# Reading an antibody's interface with an archaeal SRPBCC family protein

The target is an SRPBCC family protein from Archaea: MKESHGKNFKKIISHRHRKKTIKIKASKDKVWRKISNIAGLPTWVVDVKKTVYLSKKKKDVGAVRLITFADGNQIEEHIVAWKTGEYFTYVATDGLPLRAYVATISIKPKSKNLVELTWQSYINSKKMSEKQFTEFLAFMGSFYEASLENLKSLLQK

The starting antibody Fv, numbered sequentially along each of its heavy (H:) and light (L:) chains: VH: QVQLQQSGPRLVRPSQTLSLTCAISGDTDKTKFPSYSWIRQSPSRGLEWLGRTSTKPYLQNDYAVSVKSRITVNPDTSRNQFTLQLNSVTPEDTALYYCARPNTSNPRLATALHYWGQGTLVTVSS VL: QSALTQPASVSGSPGQSITISCTGTSSVIRNNDDISWYQQHPDKAPKVLLYEVSERPSGVSSRFSGSKSGNTASLTISGLQAEDQADYHCSSWVYKIGYVFGGGTKLTVL

Co-folded model of the target and the binder:
Amino acid sequence: MKESHGKNFKKIISHRHRKKTIKIKASKDKVWRKISNIAGLPTWVVDVKKTVYLSKKKKDVGAVRLITFADGNQIEEHIVAWKTGEYFTYVATDGLPLRAYVATISIKPKSKNLVELTWQSYINSKKMSEKQFTEFLAFMGSFYEASLENLKSLLQK
Amino acid sequence: QVQLQQSGPRLVRPSQTLSLTCAISGDTDKTKFPSYSWIRQSPSRGLEWLGRTSTKPYLQNDYAVSVKSRITVNPDTSRNQFTLQLNSVTPEDTALYYCARPNTSNPRLATALHYWGQGTLVTVSS
Amino acid sequence: QSALTQPASVSGSPGQSITISCTGTSSVIRNNDDISWYQQHPDKAPKVLLYEVSERPSGVSSRFSGSKSGNTASLTISGLQAEDQADYHCSSWVYKIGYVFGGGTKLTVL
Repeated sequence: MKESHGKNFKKIISHRHRKKTIKIKASKDKVWRKISNIAGLPTWVVDVKKTVYLSKKKKDVGAVRLITFADGNQIEEHIVAWKTGEYFTYVATDGLPLRAYVATISIKPKSKNLVELTWQSYINSKKMSEKQFTEFLAFMGSFYEASLENLKSLLQK
Repeated sequence: QVQLQQSGPRLVRPSQTLSLTCAISGDTDKTKFPSYSWIRQSPSRGLEWLGRTSTKPYLQNDYAVSVKSRITVNPDTSRNQFTLQLNSVTPEDTALYYCARPNTSNPRLATALHYWGQGTLVTVSS
Repeated sequence: QSALTQPASVSGSPGQSITISCTGTSSVIRNNDDISWYQQHPDKAPKVLLYEVSERPSGVSSRFSGSKSGNTASLTISGLQAEDQADYHCSSWVYKIGYVFGGGTKLTVL
């Protein structure tokens, strides 16, 4: 099929699923306790200066966090799904030039002291050029990988 | 040591665009991308933050509500510079303009403005 | 008019301690730790003295200390010296607003 008409709209697909899975030699409860502290990001997520709650809730659907990065950029995230001991899903509502950012952190026990943790997301560009979106996706991949390695190191102590 | 050097015109006519440049030198930490801010100071309003940006093209700028409709802050990473454009100026935009940035060696410093330019007095007058 | 209120002036004698207040709302002061203090000598750019309410950057004298209680942040200068004569500004970074500065306090050392 030929693609020959002159579209100015960014119809080029600017969306991608990102997924990183890592194994952590720790109990399910230890891993869950760490990730379910959703304001605890400075302890393991790269380049986070601080995370505070904008909501009274500190967990479960309706919790809202504000993340401040070392460069001063701020991202507002809302928890939209929560299953204790298993996963939570959040959306970014401010701080990124994206049409959508929806992410899930989930855990799956493999044995008594081995957990498989997955951080995955759907990312849809709003106004990024294809080059800019590719750069952003590369950044996101490295960001997930480095942060998950920090988390693994902390939990396997 | 990090130094911020400002340049730009000192007299601008009403309704025109004020344009200032902030050049950065001496930054040895190439692993961080700080936000760069523009602040102005006048006797009537004191210090007033105008906006900030970073060197990453996919991140959004933050602008003060009072000037959001008229302001653009642009990085020029190829020249280690940031620019301010303030459109449709009036005499109320007369002020001493500063560029500033945080120290990024400590994440807790990310919002404290540690480095400041020398200041540029801009007069908006016919 | 400023979202942060400082006294217009304070004075003290060498060796004394003085305190400069910075009062705002709960979102600007009480529930916000992104609070900084700047010293500005005449014809100079501001210089950061404190960040995160009470932390000192390297090279800033321990005579400068900061605290917060309720909606008021405070800068205390102990052992007042002649070179402390300057303008002092508080600031807060407020989400979706930006940096908010107080009106400034002129410190005179008698």

Every structure and every effect on binding described here comes from a computer model's judgement of the interface, not from measurement.

## The heavy and light CDR3 loops

Problem: Does the H:Pro107→Asp design still hold onto the target as well as the starting antibody?

Solution: Yes, about as well, by prediction. In CDR-H3, H:Pro107 rests against target Lys49 and Ala70, whereas aspartate finds no lasting partner. A negative charge near a lysine does not guarantee a salt bridge. The starting antibody remains the baseline, the best design so far.

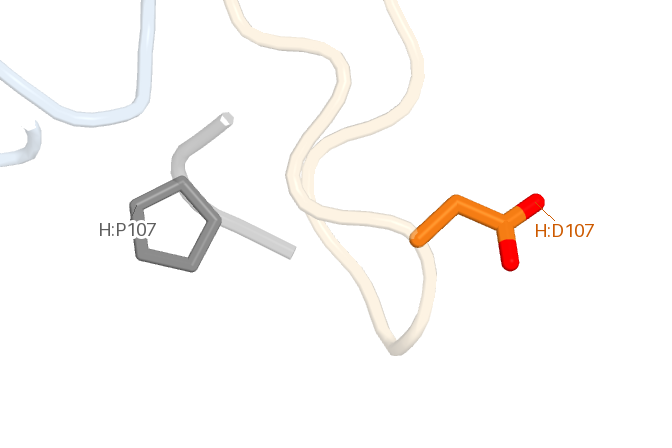
H:Pro107→Asp, with the old binder laid onto the new pose; close-ups show old side chains in gray, new ones in orange and target residues, absent here, in blue. Throughout, dashed lines are the polar contacts of just the one model drawn; the description keeps to bonds found in a majority of the models.

Problem: Verdict on H:Thr111→Ser?

Solution: Neutral, as modelled. In CDR-H3, threonine only grazes target Lys49, while the smaller serine hydrogen-bonds to it. That bond may be worth little more than the bonds to water it replaces. The baseline stays.

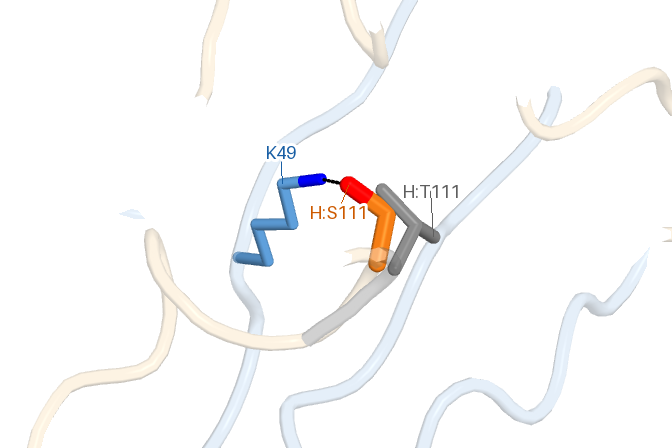
H:Thr111→Ser beside target Lys49.

Problem: Does L:Trp93→Ala weaken or strengthen the grip on the target?

Solution: It weakens the predicted grip greatly. This CDR-L3 tryptophan lies against Gln74 on a target strand and hydrogen-bonds to it. Alanine has neither the broad ring nor its hydrogen-bond donor, which probably explains why the model no longer places the antibody reliably. Tryptophan is kept.

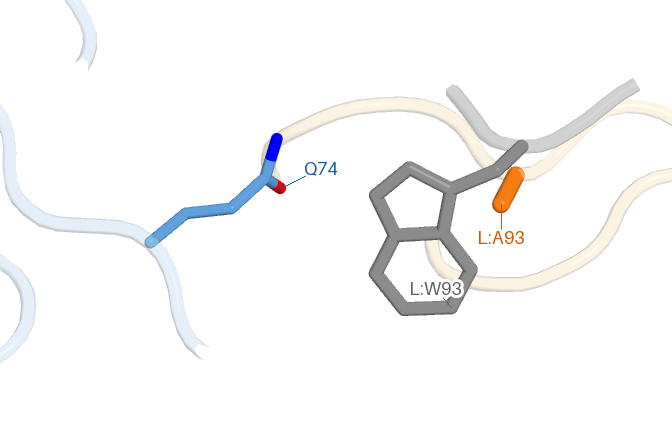
L:Trp93→Ala beside target Gln74.

## CDR-H2 and the CDR3 loops

Problem: What do H:Tyr58→Phe and H:Pro107→Gln together do to the interaction?

Solution: They tighten the computed interaction. In CDR-H2, H:Tyr58 meets Phe136 and Phe139 on a target helix. Phenylalanine, lacking the hydroxyl, keeps both contacts and adds target Met128 and Glu135. H:Gln107 exchanges proline's packing for a hydrogen bond from its own backbone to target Lys49. Elsewhere, H:Thr55 gains packing and a hydrogen bond with target Asp71, and H:Lys56 reaches target Phe139. This design cannot assign credit to either mutation, and both enter the baseline.

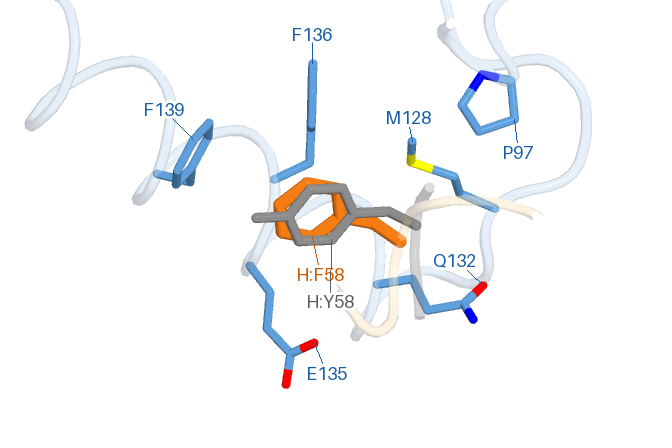
H:Tyr58→Phe among target Met128, Glu135, Phe136 and Phe139.

Problem: If I introduce H:Ser54→Phe, does binding go down?

Solution: No, predicted binding goes up. This CDR-H2 serine has no stable contact, while phenylalanine covers target Asp71, Gly72 and Asn73. Glycine leaves the backbone accessible, plausibly offering the ring a close fit. That appears to outweigh losing the contacts just gained by H:Thr55 and H:Lys56. H:Phe54 joins the baseline.

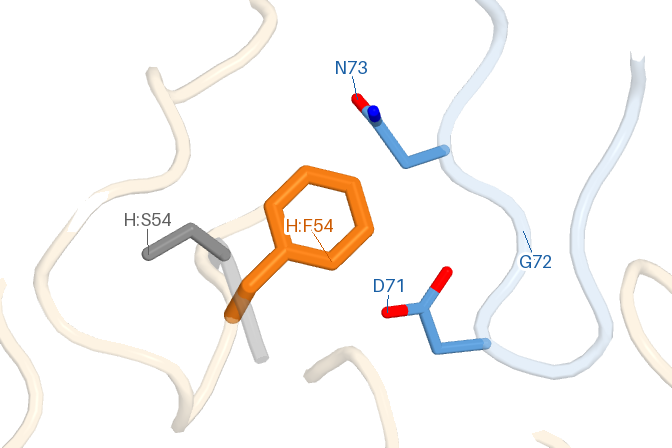
H:Ser54→Phe beside target Asp71, Gly72 and Asn73.

Problem: Is a design with H:Leu59→Ser and L:Tyr95→Ile likely to gain or lose affinity?

Solution: It is predicted to lose a great deal. H:Leu59 touches target Asn73. In CDR-L3, L:Tyr95 nestles against target Leu54, Leu66, Gln74 and Glu76, and hydrogen-bonds to Glu76 and Asp94. Serine offers less nonpolar surface, and isoleucine lacks the ring and hydroxyl. No trustworthy arrangement emerges, and either mutation could be responsible. Neither is kept.

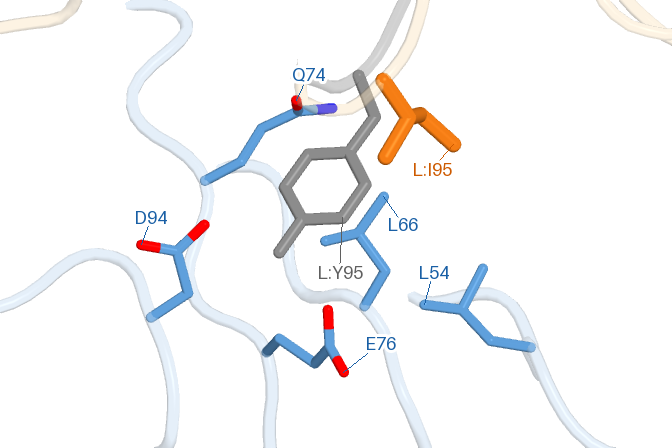
L:Tyr95→Ile among target Leu54, Leu66, Gln74, Glu76 and Asp94.

Problem: Does the H:Phe58→Tyr design hold on as well as the baseline?

Solution: Yes, it is expected to hold about as well. Tyrosine retains the contacts with target Met128, Phe136 and Phe139 and adds Glu135, while the H:Gln107 backbone bond to target Lys49 reappears. Either ring seems to suit this largely nonpolar patch. This hints that H:Gln107 contributed to the earlier paired gain, although H:Phe54 has since changed the setting. The baseline keeps H:Phe58.

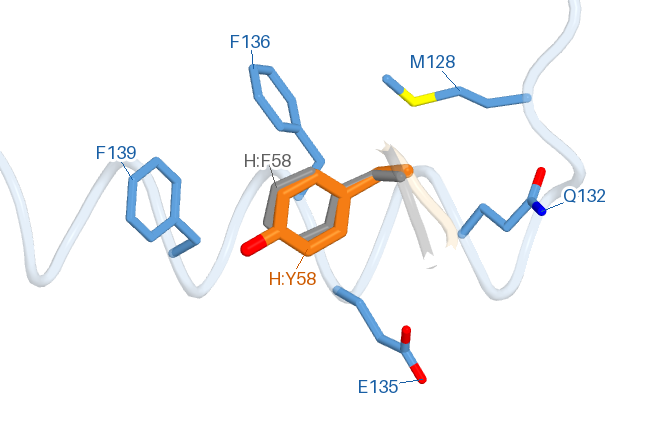
H:Phe58→Tyr among target Met128, Gln132, Glu135, Phe136 and Phe139.

Problem: Verdict on H:Phe54→Thr with L:Tyr95→Arg?

Solution: Strongly detrimental, by prediction. Threonine removes the ring covering target Asp71 to Asn73. Arginine could in principle pair with target Glu76 or Asp94, but its flexible chain is a poor copy of tyrosine's shape. The model cannot settle on a complex, and the two effects cannot be separated. Both mutations are dropped.

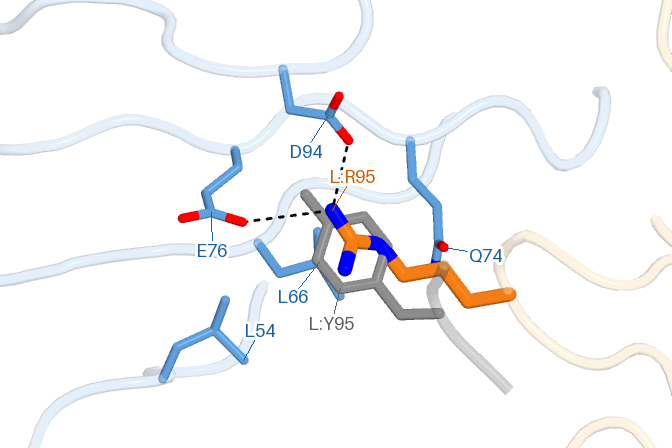
L:Tyr95→Arg among target Leu54, Leu66, Gln74, Glu76 and Asp94.

Problem: Does L:Tyr95→Leu alone weaken or strengthen the grip?

Solution: It sharply weakens the modelled grip, leaving the antibody's placement uncertain. Leucine is hydrophobic, but cannot make tyrosine's hydrogen bonds to target Glu76 and Asp94. The site probably needs the ring, the hydroxyl or both, so losing tyrosine could also account for the isoleucine and arginine designs. The baseline is unchanged.

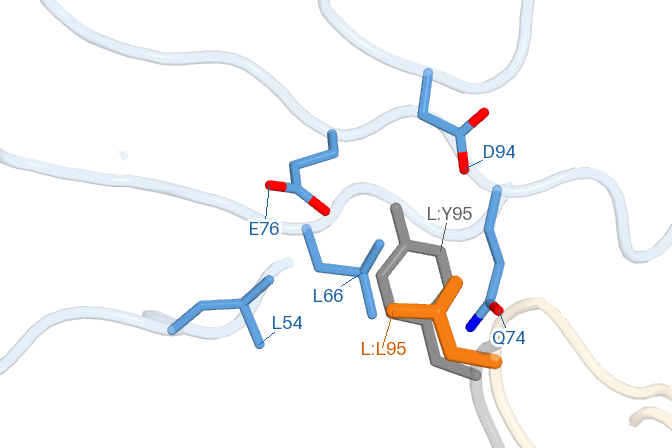
L:Tyr95→Leu among target Leu54, Leu66, Gln74, Glu76 and Asp94.

Problem: What do H:Lys56→Phe and H:Phe58→Glu do to the interaction?

Solution: They loosen the computed interaction severely. H:Lys56 gives up a salt bridge to target Asp71, and its replacement lies against target Glu135, Phe136 and Phe139. H:Glu58 leaves the nonpolar patch and merely brushes target Gln132. H:Pro57 gains contacts with target Pro97 and Met128, while H:Leu59 loses Asn73. The lost salt bridge or a charge beside hydrophobic residues may be the cause. Neither mutation is carried forward.

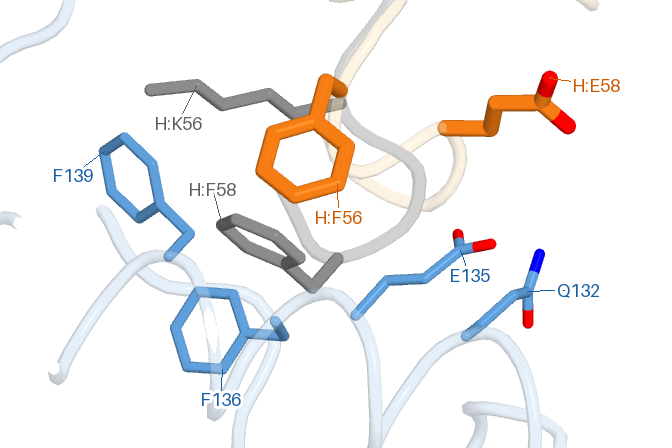
H:Lys56→Phe and H:Phe58→Glu near target Gln132, Glu135, Phe136 and Phe139, with the old binder laid onto the new pose.

## The CDR1 loops

Problem: If I introduce L:Asp34→Tyr, does binding go down?

Solution: No, predicted binding holds steady. This CDR-L1 aspartate forms salt bridges with target Lys49 and Lys50 in the starting antibody, but only skims Lys50 in the baseline. Tyrosine leans on target Lys50 and Thr68 and hydrogen-bonds to Thr68. L:Asp33 gains a salt bridge to Lys50, and H:Ala110 a backbone hydrogen bond to target Ala70. These contacts do not explain why nothing improves. Aspartate stays.

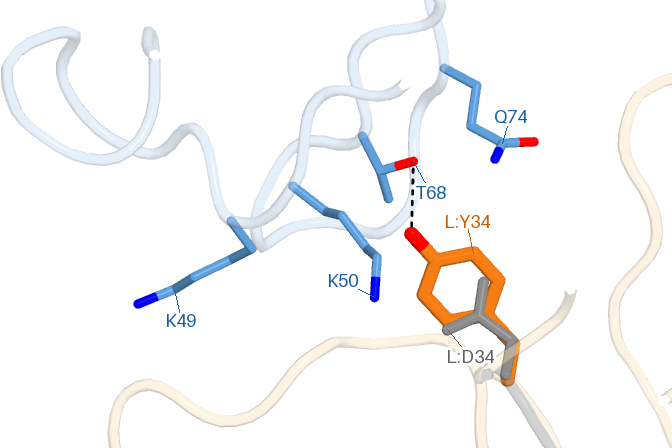
L:Asp34→Tyr near target Lys49, Lys50, Thr68 and Gln74.

Problem: Is the H:Phe33→Ser design likely to gain or lose affinity?

Solution: Likely neither; affinity is expected to hold. At this CDR-H1 position, both side chains scarcely reach target Asp71, so the ring probably has little to contribute. H:Lys56 picks up a contact with target Phe139, but the baseline stands.

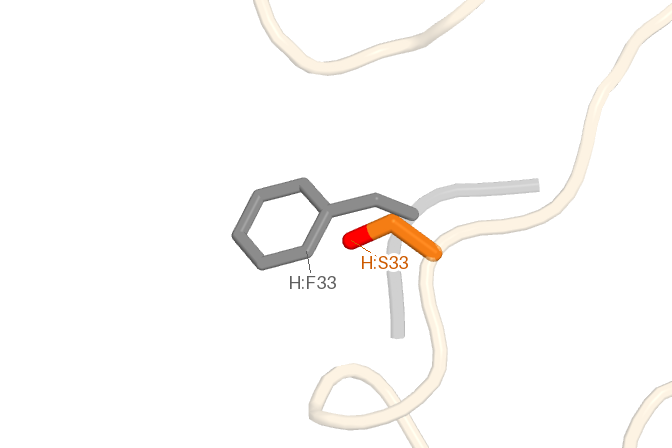
H:Phe33→Ser in close-up.

## Around target Gly72

Problem: With H:Arg52→Lys and H:Phe54→Thr, does the design hold on as well as before?

Solution: No, it is predicted to hold far less well, and no convincing complex forms. In CDR-H2, H:Arg52 hydrogen-bonds to the backbone of target Gly72, which H:Phe54 also covers. Lysine preserves the charge but changes the reach and bonding geometry, while threonine offers much less surface. Neither mutation is tested alone, so the cause is unresolved. Both are set aside.

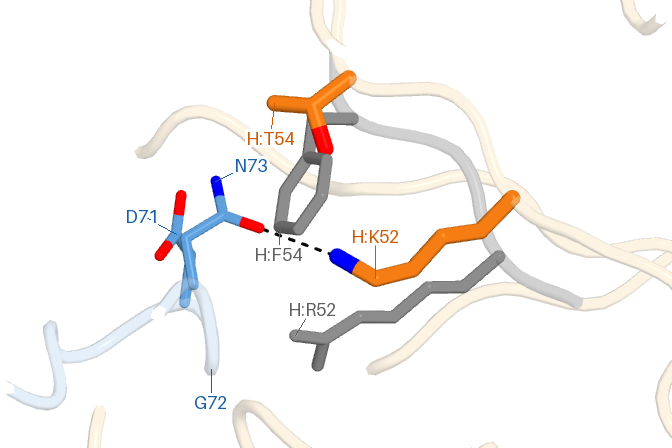
H:Arg52→Lys and H:Phe54→Thr beside target Asp71, Gly72 and Asn73.

Problem: Verdict on H:Thr111→Phe?

Solution: Beneficial, as computed. Threonine has no persistent contact in the baseline, whereas phenylalanine settles against target Thr68 and Gly72. H:Gln107 also gains a hydrogen bond to the backbone of target Val48 and contact with Lys49, although L:Tyr95 loses its packing against target Glu76. Since serine here is neutral, filling space probably matters more than adding a polar bond. H:Phe111 enters the baseline.

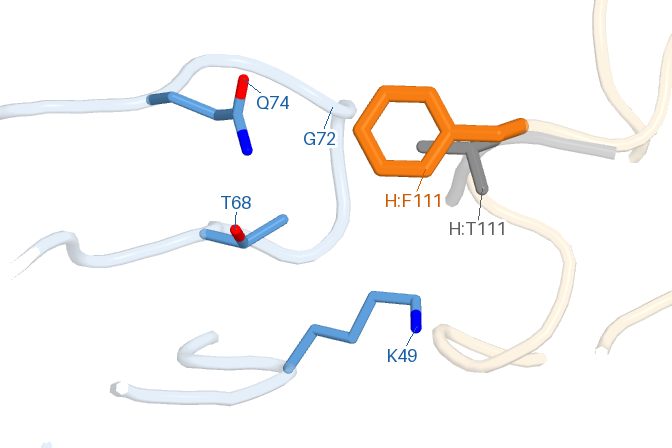
H:Thr111→Phe near target Lys49, Thr68, Gly72 and Gln74.

## The whole interface

The best design combines H:Ser54→Phe, H:Tyr58→Phe, H:Pro107→Gln and H:Thr111→Phe. Its interface is modelled with confidence, and its predicted binding is far better than the starting antibody's.

Its sequence: VH: QVQLQQSGPRLVRPSQTLSLTCAISGDTDKTKFPSYSWIRQSPSRGLEWLGRTFTKPFLQNDYAVSVKSRITVNPDTSRNQFTLQLNSVTPEDTALYYCARPNTSNQRLAFALHYWGQGTLVTVSS VL: QSALTQPASVSGSPGQSITISCTGTSSVIRNNDDISWYQQHPDKAPKVLLYEVSERPSGVSSRFSGSKSGNTASLTISGLQAEDQADYHCSSWVYKIGYVFGGGTKLTVL

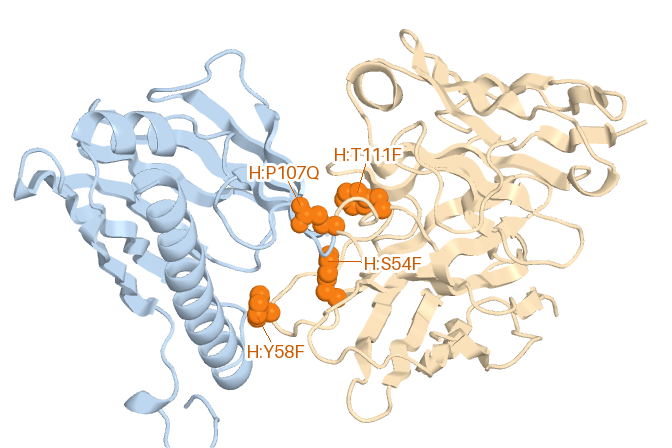
The final complex, with the target pale blue, the binder pale orange and side chains that differ from the start as orange spheres.

The predictions favor aromatic side chains across this interface. L:Trp93 and L:Tyr95 supply rings that can also hydrogen-bond to the target's strands, H:Phe54 and H:Phe111 cover the region around target Gly72, and either phenylalanine or tyrosine at H:58 suits the helix bearing target Phe136 and Phe139.

Polar partners surround these rings in the final model. H:Arg52 and H:Gln107 bond to the target's backbone, H:Lys56 and L:Lys96 pair with target Asp71 and Glu76, and L:Asp34 and L:Glu52 meet the target's Lys49–Lys50 patch. Their individual importance is less certain, and L:34 also accepts tyrosine.

The predictions argue most clearly against trading L:Trp93 or L:Tyr95 for small or aliphatic residues. On the evidence of paired mutations only, they also discourage shrinking H:Phe54 or placing an acid at H:58.